# Reshaping a minibinder against a bee dynein docking subunit

The target was outer dynein arm-docking complex subunit 4, isoform X2, from bees (Anthophila), and the sequence used may be a single domain of it. The starting design was a minibinder of 75 residues.

Target sequence: MTNHRKSISQIKHLASIEKKLLVNEAMVHVKNENYYKALGLYNKALDLEPNDNNALIARSKCHLLLGEPQKALQDAENALQFKMKNVSMANAVYCKAEALYYLNNFEMSLVYYYRGMRIRPEYGQFRLGVQKAKNAIQNILRKN

Starting design: MSDFRFLPPPRDAAELDRLLAESGFTEREALGVLRRIIDGRGPPSDSPAAVAEWKEKFALAEVVIDFRWRQSQAQ

Co-folded model of the target and the binder:
């Protein structure tokens, strides 16, 4: 029964190793601005471990850089379904806020930039995000 | 650790109305948090009661904004 069959535990371990290798290669492509290649590798990594919050956040960033905010939003929302450390949570919140901004949901974008400011007040990008979402809301109000 | 909780999104207007009724805040009162943030202001005071009310209204405002957005996109 066991001599030539991998246990479920061994299969999960091998998948975890393959997922880590795919993520590491994807990160190299992100550094080199090869976002389509990185996206393909994150897709494969997430096929192996669908609830890998850091891979979801990384793919969301790739989608943002490729001008795909609806897909970025989905990945950020999926990451936020699970408990994570404050740094990872801030990254997911930032991806969600950015995606909402490019989808023209400026009020919800402001909510999520403000949430990020409360998690990591030292991160200047949240404060800048609050300001740009405020400006977008105010510009709409002025035109109406 | 987060100061601001996430409320389950209401499925329909009746569920939203029930959520607001249970809170004791109107939709307008909850959305007032967003107006204060836009004006560069936070809670009206640093008292624990004012901060707690701010956090509750913020969570409700998020739900209201999300509900209104989803309604506008479905048409």

All structures and outcomes here came from computer prediction, and none was measured.

The binder rested its second and third helices against a mostly helical patch of the target. From the second helix, Leu34, Ile37 and Ile38 gathered around target Leu110. Along the third, Trp54 and Phe58 met target Tyr114, while Glu62 formed a hydrogen bond with target Tyr112 and a salt bridge with target Arg115. Further on, Ile65 and Asp66 lay against target Met108, and Trp69 covered the target's loop residues Asn104 and Asn105. A loop near the binder's N-terminus also reached target Arg115.

Each round altered the parent sequence, meaning the best design up to that point, and was judged against it.

## Round 1: Ile65→Trp

Ile65→Trp was predicted to be very harmful. On the third helix, the isoleucine had fitted against target Glu107 and Met108, but with tryptophan no reliable binding pose emerged. The much larger ring probably lacked room between the helices.

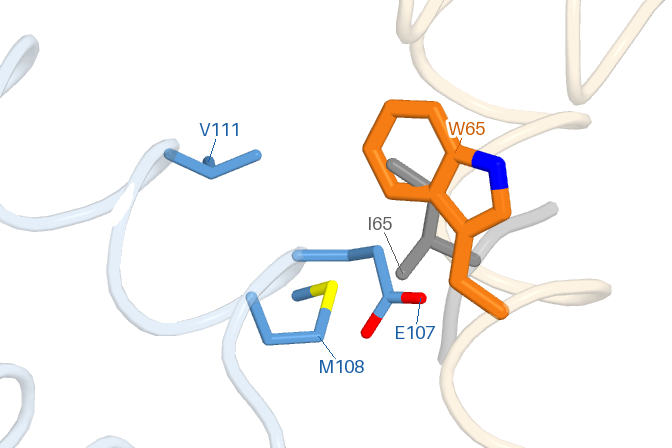
Ile65→Trp beside target Glu107, Met108 and Val111, with the old side chain in gray, the new one in orange and target residues in blue. Dashes in these pictures mark polar contacts in a single prediction; the text follows the consensus of the predictions, so the two can differ.

## Round 2: Asp66→Ser

Asp66→Ser brought a large predicted loss. The neighboring aspartate had leaned on target Met108, and the serine variant could not be placed on the target with confidence. That modest contact does not readily explain so large an effect.

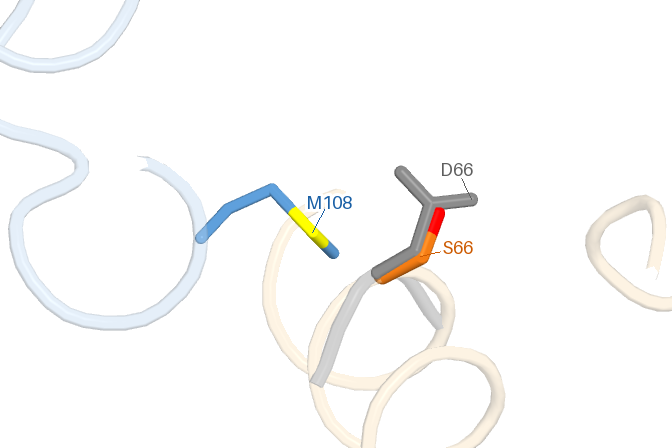
Asp66→Ser near target Met108, with the variant overlaid on the earlier pose.

## Round 3: Phe58→Leu + Trp69→Arg

Together, Phe58→Leu + Trp69→Arg were predicted to do serious harm. Phe58 had touched target Val111, Tyr114 and Arg115, and Trp69 had covered target Asn104 and Asn105. Removing both aromatic rings from the third helix left the pose uncertain, and this round could not divide the blame.

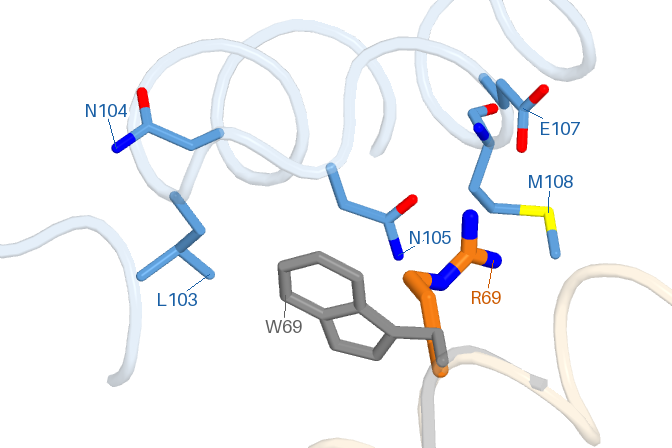
Trp69→Arg near target Asn104, Asn105 and Met108, with the variant overlaid on the earlier pose.

## Round 4: Glu62→Leu

A steep predicted loss followed Glu62→Leu. Besides packing against target Met108, Val111 and Tyr112, the glutamate had hydrogen-bonded to Tyr112 and paired with Arg115. Leucine can supply packing but neither polar interaction, which may be why no dependable pose was found.

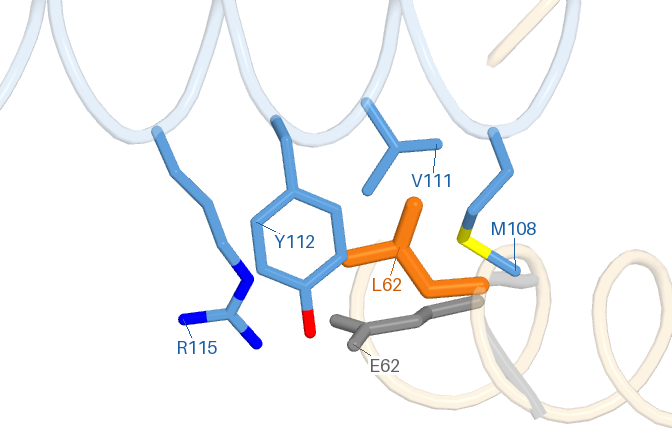
Glu62→Leu among target Met108, Val111, Tyr112 and Arg115, with the variant overlaid on the earlier pose.

## Round 5: Trp69→Tyr

Trp69→Tyr was predicted to be strongly harmful. Tryptophan had spread across target Asn104 and Asn105, whereas the tyrosine variant had no convincing placement. Aromatic character alone was apparently insufficient, perhaps because the loop's flat amide groups suited the broader indole ring.

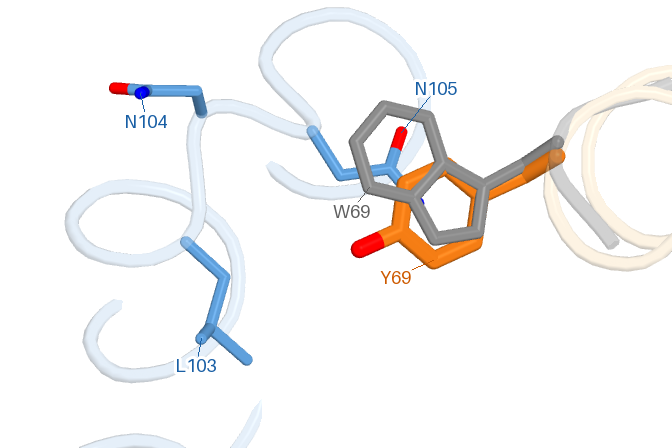
Trp69→Tyr by target Leu103, Asn104 and Asn105, with the variant overlaid on the earlier pose.

## Round 6: Phe58→Leu + Ala59→Asp

Phe58→Leu + Ala59→Asp gave a predicted gain, and the variant became the parent sequence. Leu58 kept the contacts with target Val111 and Tyr114 but no longer reached Arg115. That arginine now formed a salt bridge with Asp59, where alanine had made no lasting contact.

The pose also shifted: binder Ile38 picked up target Lys134, and binder Phe4 let go of target Tyr114, Arg115 and Arg118. The new charge pair is a plausible source of the gain, but neither change was tested alone.

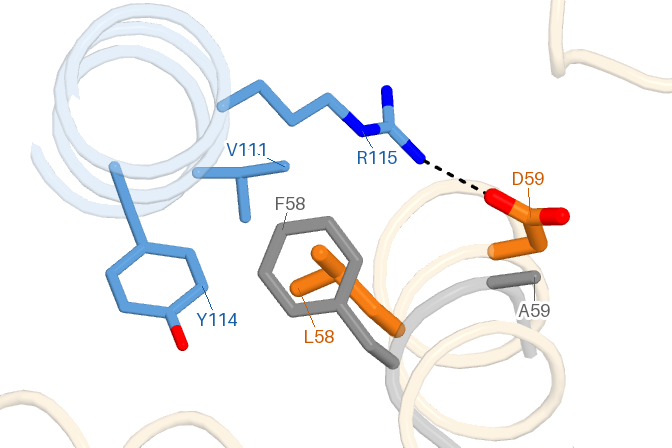
Phe58→Leu + Ala59→Asp facing target Val111, Tyr114 and Arg115.

## Round 7: Lys55→Asp

Lys55→Asp was predicted to be helpful and was carried forward into the parent sequence. The lysine, one helical turn before Asp59, had no stable partner on the target. Aspartate formed a salt bridge with target Arg118. Reversing the charge likely turned an unfavorable neighbor into an attractive one, and the third helix now presented an acidic stripe of Asp55, Asp59 and Glu62 to the target's arginines.

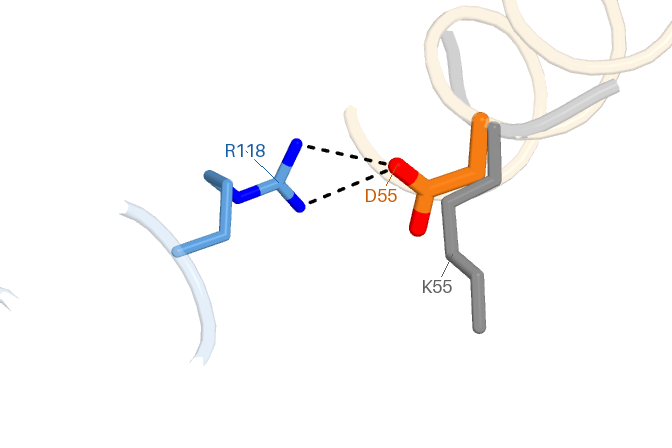
Lys55→Asp next to target Arg118.

## Round 8: Phe6→Leu + Trp54→Phe

Phe6→Leu + Trp54→Phe was predicted to be harmless, but without a gain the parent sequence stayed. By now the binder's loop residue Phe6 had no regular hold on the target, and neither did leucine. Phe54 still packed against target Tyr114, though it lacked the hydrogen bond that Trp54 made in the parent sequence. Binder Arg5 also came up against target Arg115, placing like charges together with no evident net cost.

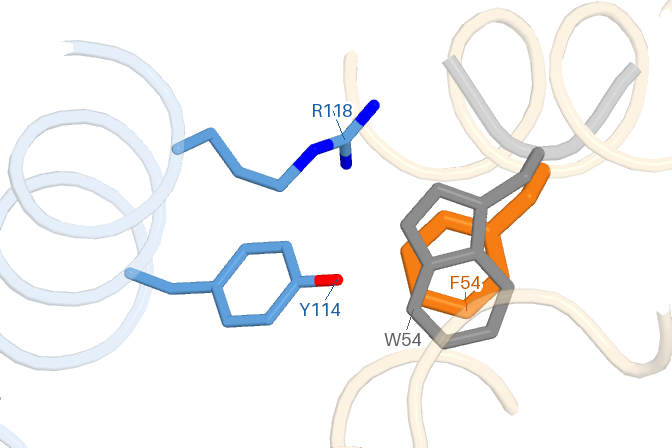
Trp54→Phe beside target Tyr114 and Arg118.

## Round 9: Glu62→Gln

Glu62→Gln produced a large predicted loss. Glutamine kept the hydrogen bond and packing with target Tyr112 but lost the salt bridge to Arg115 and the contact with Met108. The binder shifted, bringing its N-terminal loop onto the target while Ile38 left target Lys134 and Trp54 lost its hydrogen bond.

Glutamine is nearly glutamate's shape without the charge. Taken with the leucine result, this suggested that the negative charge was what position 62 needed.

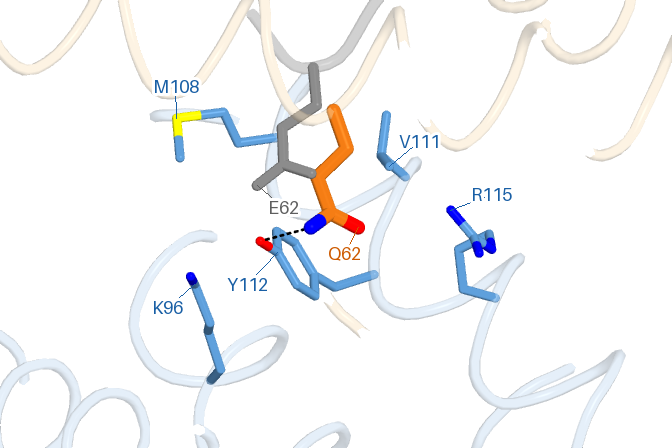
Glu62→Gln with target Met108, Tyr112 and Arg115 nearby.

## Round 10: Ile37→Trp + Trp69→Ser

The pair Ile37→Trp + Trp69→Ser was predicted to be severely harmful. Ile37, on the second helix, had nestled against target Leu110 and Tyr114, while Trp69 had covered the target's asparagine loop. No trustworthy pose remained. Crowding at the first site, lost coverage at the second, or both could have been responsible.

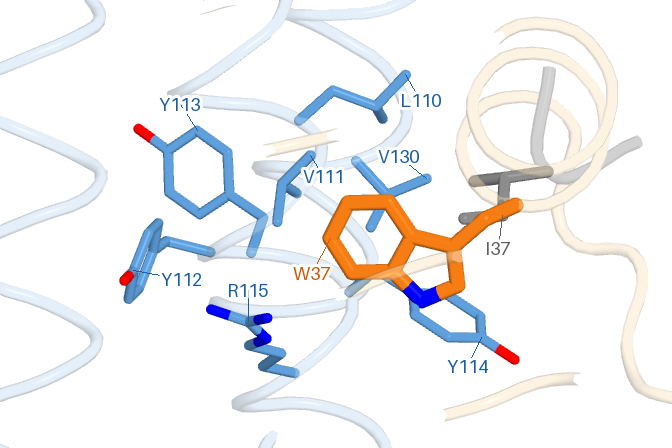
Ile37→Trp near target Leu110, Tyr114 and Val130, with the variant overlaid on the earlier pose.

## Round 11: Asp55→His

With Asp55→His, the predicted loss was large. Histidine still touched target Arg118, but the salt bridge was gone, and a new contact between binder Phe4 and target Arg115 did not make up for it. A mostly neutral ring appeared to be a poor substitute for a carboxylate here.

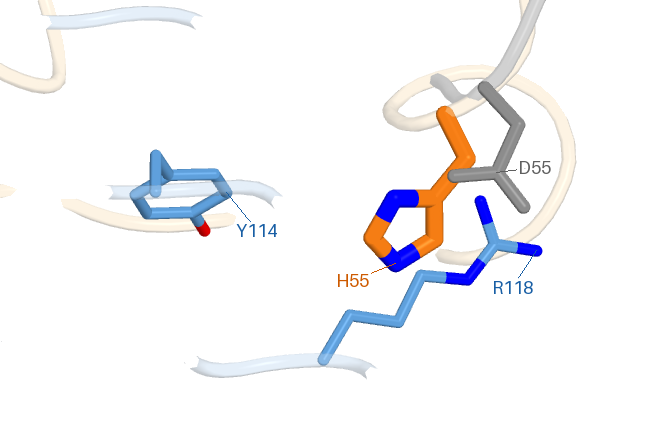
Asp55→His alongside target Tyr114 and Arg118.

## Round 12: Val51→Leu + Trp69→Arg

Val51→Leu + Trp69→Arg was predicted to be harmful. At position 51 on the third helix, leucine only grazed target Arg118, as valine had. Arg69 kept target Asn105 but lost Asn104. Contacts also rearranged elsewhere: binder Leu58 came off target Tyr114, Trp54 lost its hydrogen bond to it, and Ile38's backbone hydrogen bond moved from target Lys134 to Gln138. The thinner cover on the loop was a possible cause, though this pairing could not establish it.

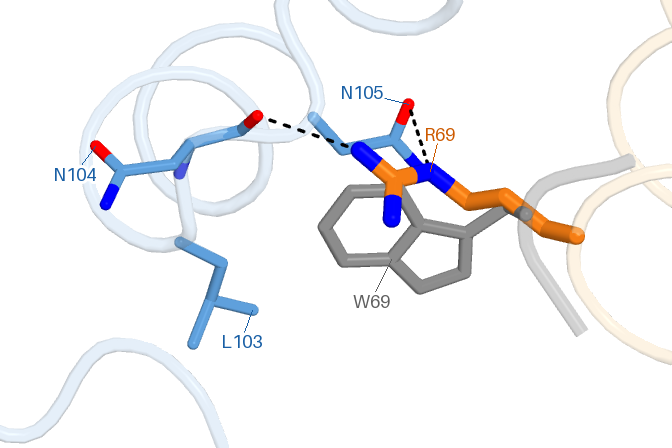
Trp69→Arg at target Leu103, Asn104 and Asn105.

## Round 13: Asp55→Pro

Asp55→Pro led to a heavy predicted loss. The aspartate's salt bridge to target Arg118 could no longer form, and the binder's placement became uncertain. Proline lacks both the charge and a backbone NH, so it may also have distorted the third helix.

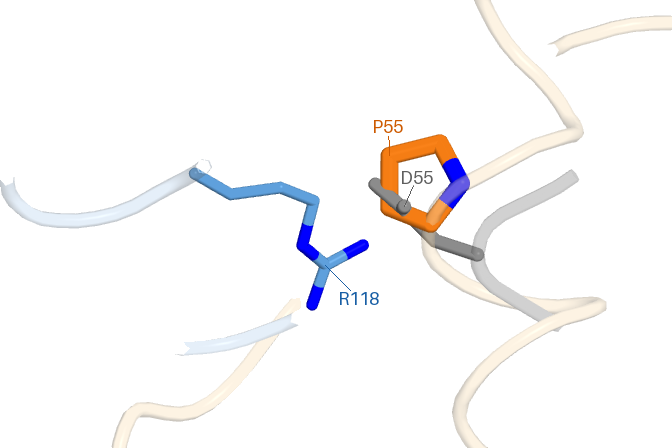
Asp55→Pro opposite target Arg118.

## Round 14: Trp69→Arg

On its own, Trp69→Arg was predicted to be harmful. Arginine touched target Asn105 and added a hydrogen bond to the backbone of target Leu103, but gave up Asn104. A flexible chain with a new hydrogen bond seemed worth less than tryptophan's broad, rigid face. This change could by itself account for the loss in round 12.

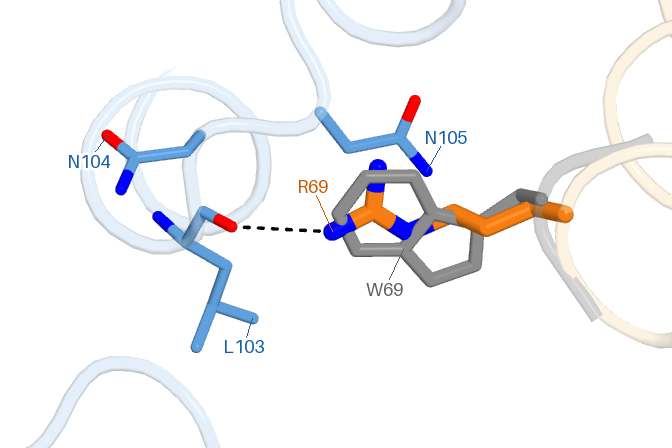
Trp69→Arg against target Leu103, Asn104 and Asn105.

## Round 15: Phe6→Leu + Trp69→Arg

Combining Phe6→Leu + Trp69→Arg resulted in a predicted loss. Position 6 stayed clear of the target with either side chain, and Arg69 again reached target Asn105 without Asn104. Binder Met1 and Phe4 found target Met89, and Phe4 also met Val93, yet the outcome resembled that of the arginine change alone.

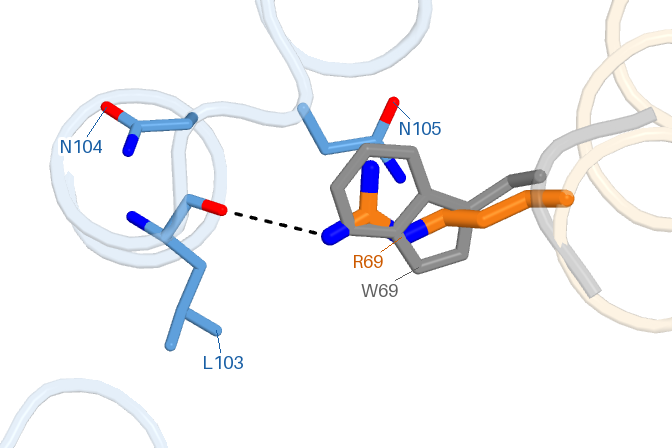
Trp69→Arg close to target Leu103, Asn104 and Asn105.

## Round 16: Trp54→Phe

Trp54→Phe alone was predicted to be harmless, with no gain to justify replacing the parent sequence. As in round 8, phenylalanine preserved the packing against target Tyr114 and dropped the hydrogen bond. The ring contact therefore seemed to matter more than tryptophan's NH group.

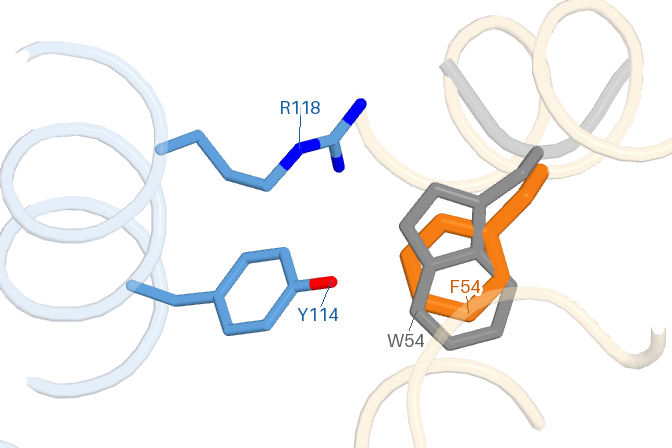
Trp54→Phe near target Tyr114 and Arg118.

## Round 17: Leu34→Ile

Leu34→Ile made little predicted difference and was not kept. On the second helix, leucine had rested against target Glu107, whereas isoleucine just brushed target Leu110 and Val111. The position apparently tolerated some variation in hydrophobic shape.

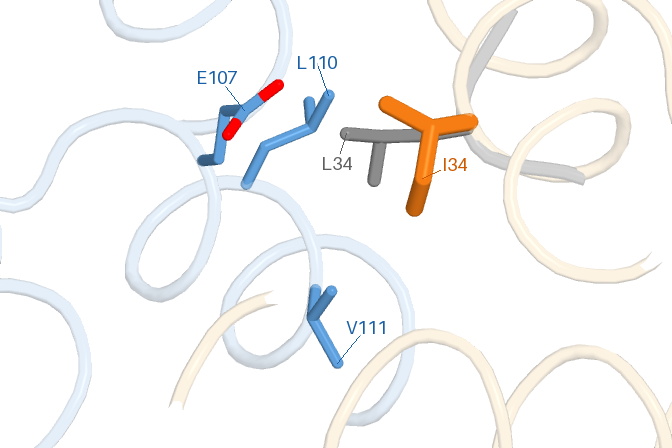
Leu34→Ile among target Glu107, Leu110 and Val111.

## Round 18: Leu34→Met + Asp59→Ser

Leu34→Met + Asp59→Ser came out as a predicted loss. Methionine traded target Glu107 for hydrophobic contact with Leu110 and Val111, and the binder's N-terminal loop picked up target Leu80, Met89 and Val93. Ser59, however, scarcely reached target Arg115, where aspartate had formed a salt bridge. Losing that charge pair is the likelier explanation, although the changes were not separated.

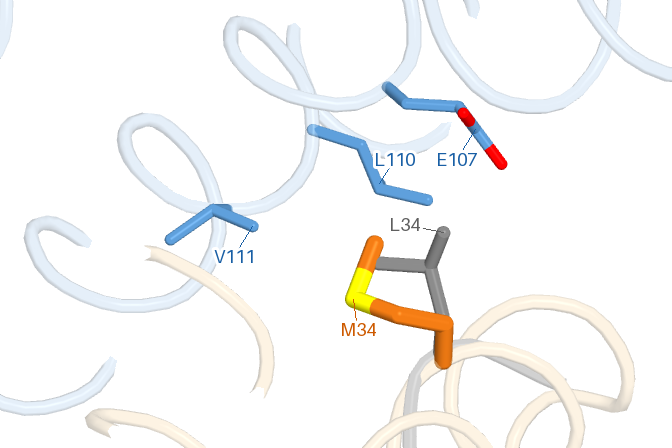
Leu34→Met facing target Glu107, Leu110 and Val111.

## Round 19: Ile37→Leu

Ile37→Leu was predicted to be harmful. Leucine touched the same target residues, Leu110 and Tyr114, but neighboring Ile38 lost its packing on target Leu110 and Lys134, and its backbone hydrogen bond moved from Lys134 to Gln138. Moving the side chain's branch point probably altered how the second helix was seated.

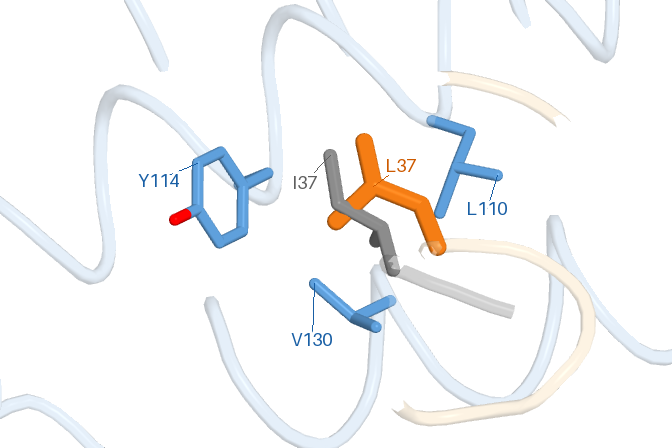
Ile37→Leu by target Leu110, Tyr114 and Val130.

## The resulting design

The best design was the one from round 7, carrying Lys55→Asp + Phe58→Leu + Ala59→Asp. It was predicted to bind better than the starting design, and its interface was modelled with confidence.

Final sequence: MSDFRFLPPPRDAAELDRLLAESGFTEREALGVLRRIIDGRGPPSDSPAAVAEWDEKLDLAEVVIDFRWRQSQAQ

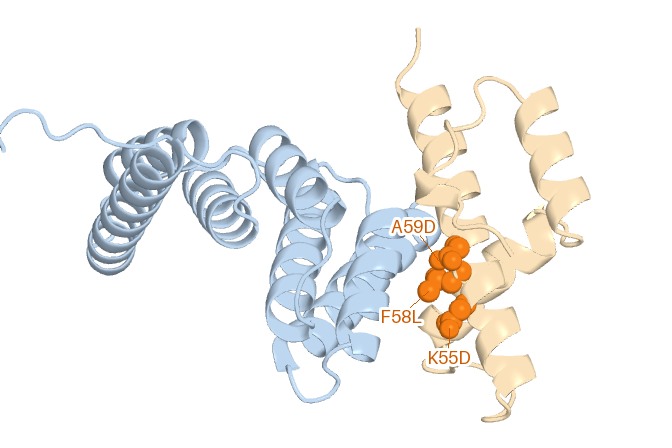
The whole final complex, with the target in pale blue, the binder in pale orange and the side chains that differ from the start as orange spheres.

## What this target wants from a binder

The predictions favored an acidic stripe on the binder's third helix: Asp55 for target Arg118, and Asp59 and Glu62 for target Arg115. The evidence was clearest at positions 55 and 62, where every alternative tried did worse. Support for Asp59 came only from paired changes.

Beside that stripe, they favored closely fitted hydrophobic side chains. These were Ile37 and Ile38 around target Leu110, Leu58 against target Val111 and Tyr114, and Ile65 against target Glu107 and Met108. Tryptophan at position 69 outperformed tyrosine and arginine over the target's Asn104 and Asn105. There was more freedom at position 54, which accepted tryptophan or phenylalanine, and at position 34, which accepted leucine or isoleucine.

The predictions argued against neutralizing the acidic stripe, putting proline at 55, enlarging Ile65 to tryptophan or swapping Ile37 for leucine. Serine at 66 was also costly in the starting design, for unclear reasons. Extra contacts from the binder's N-terminal loop never came with a predicted gain.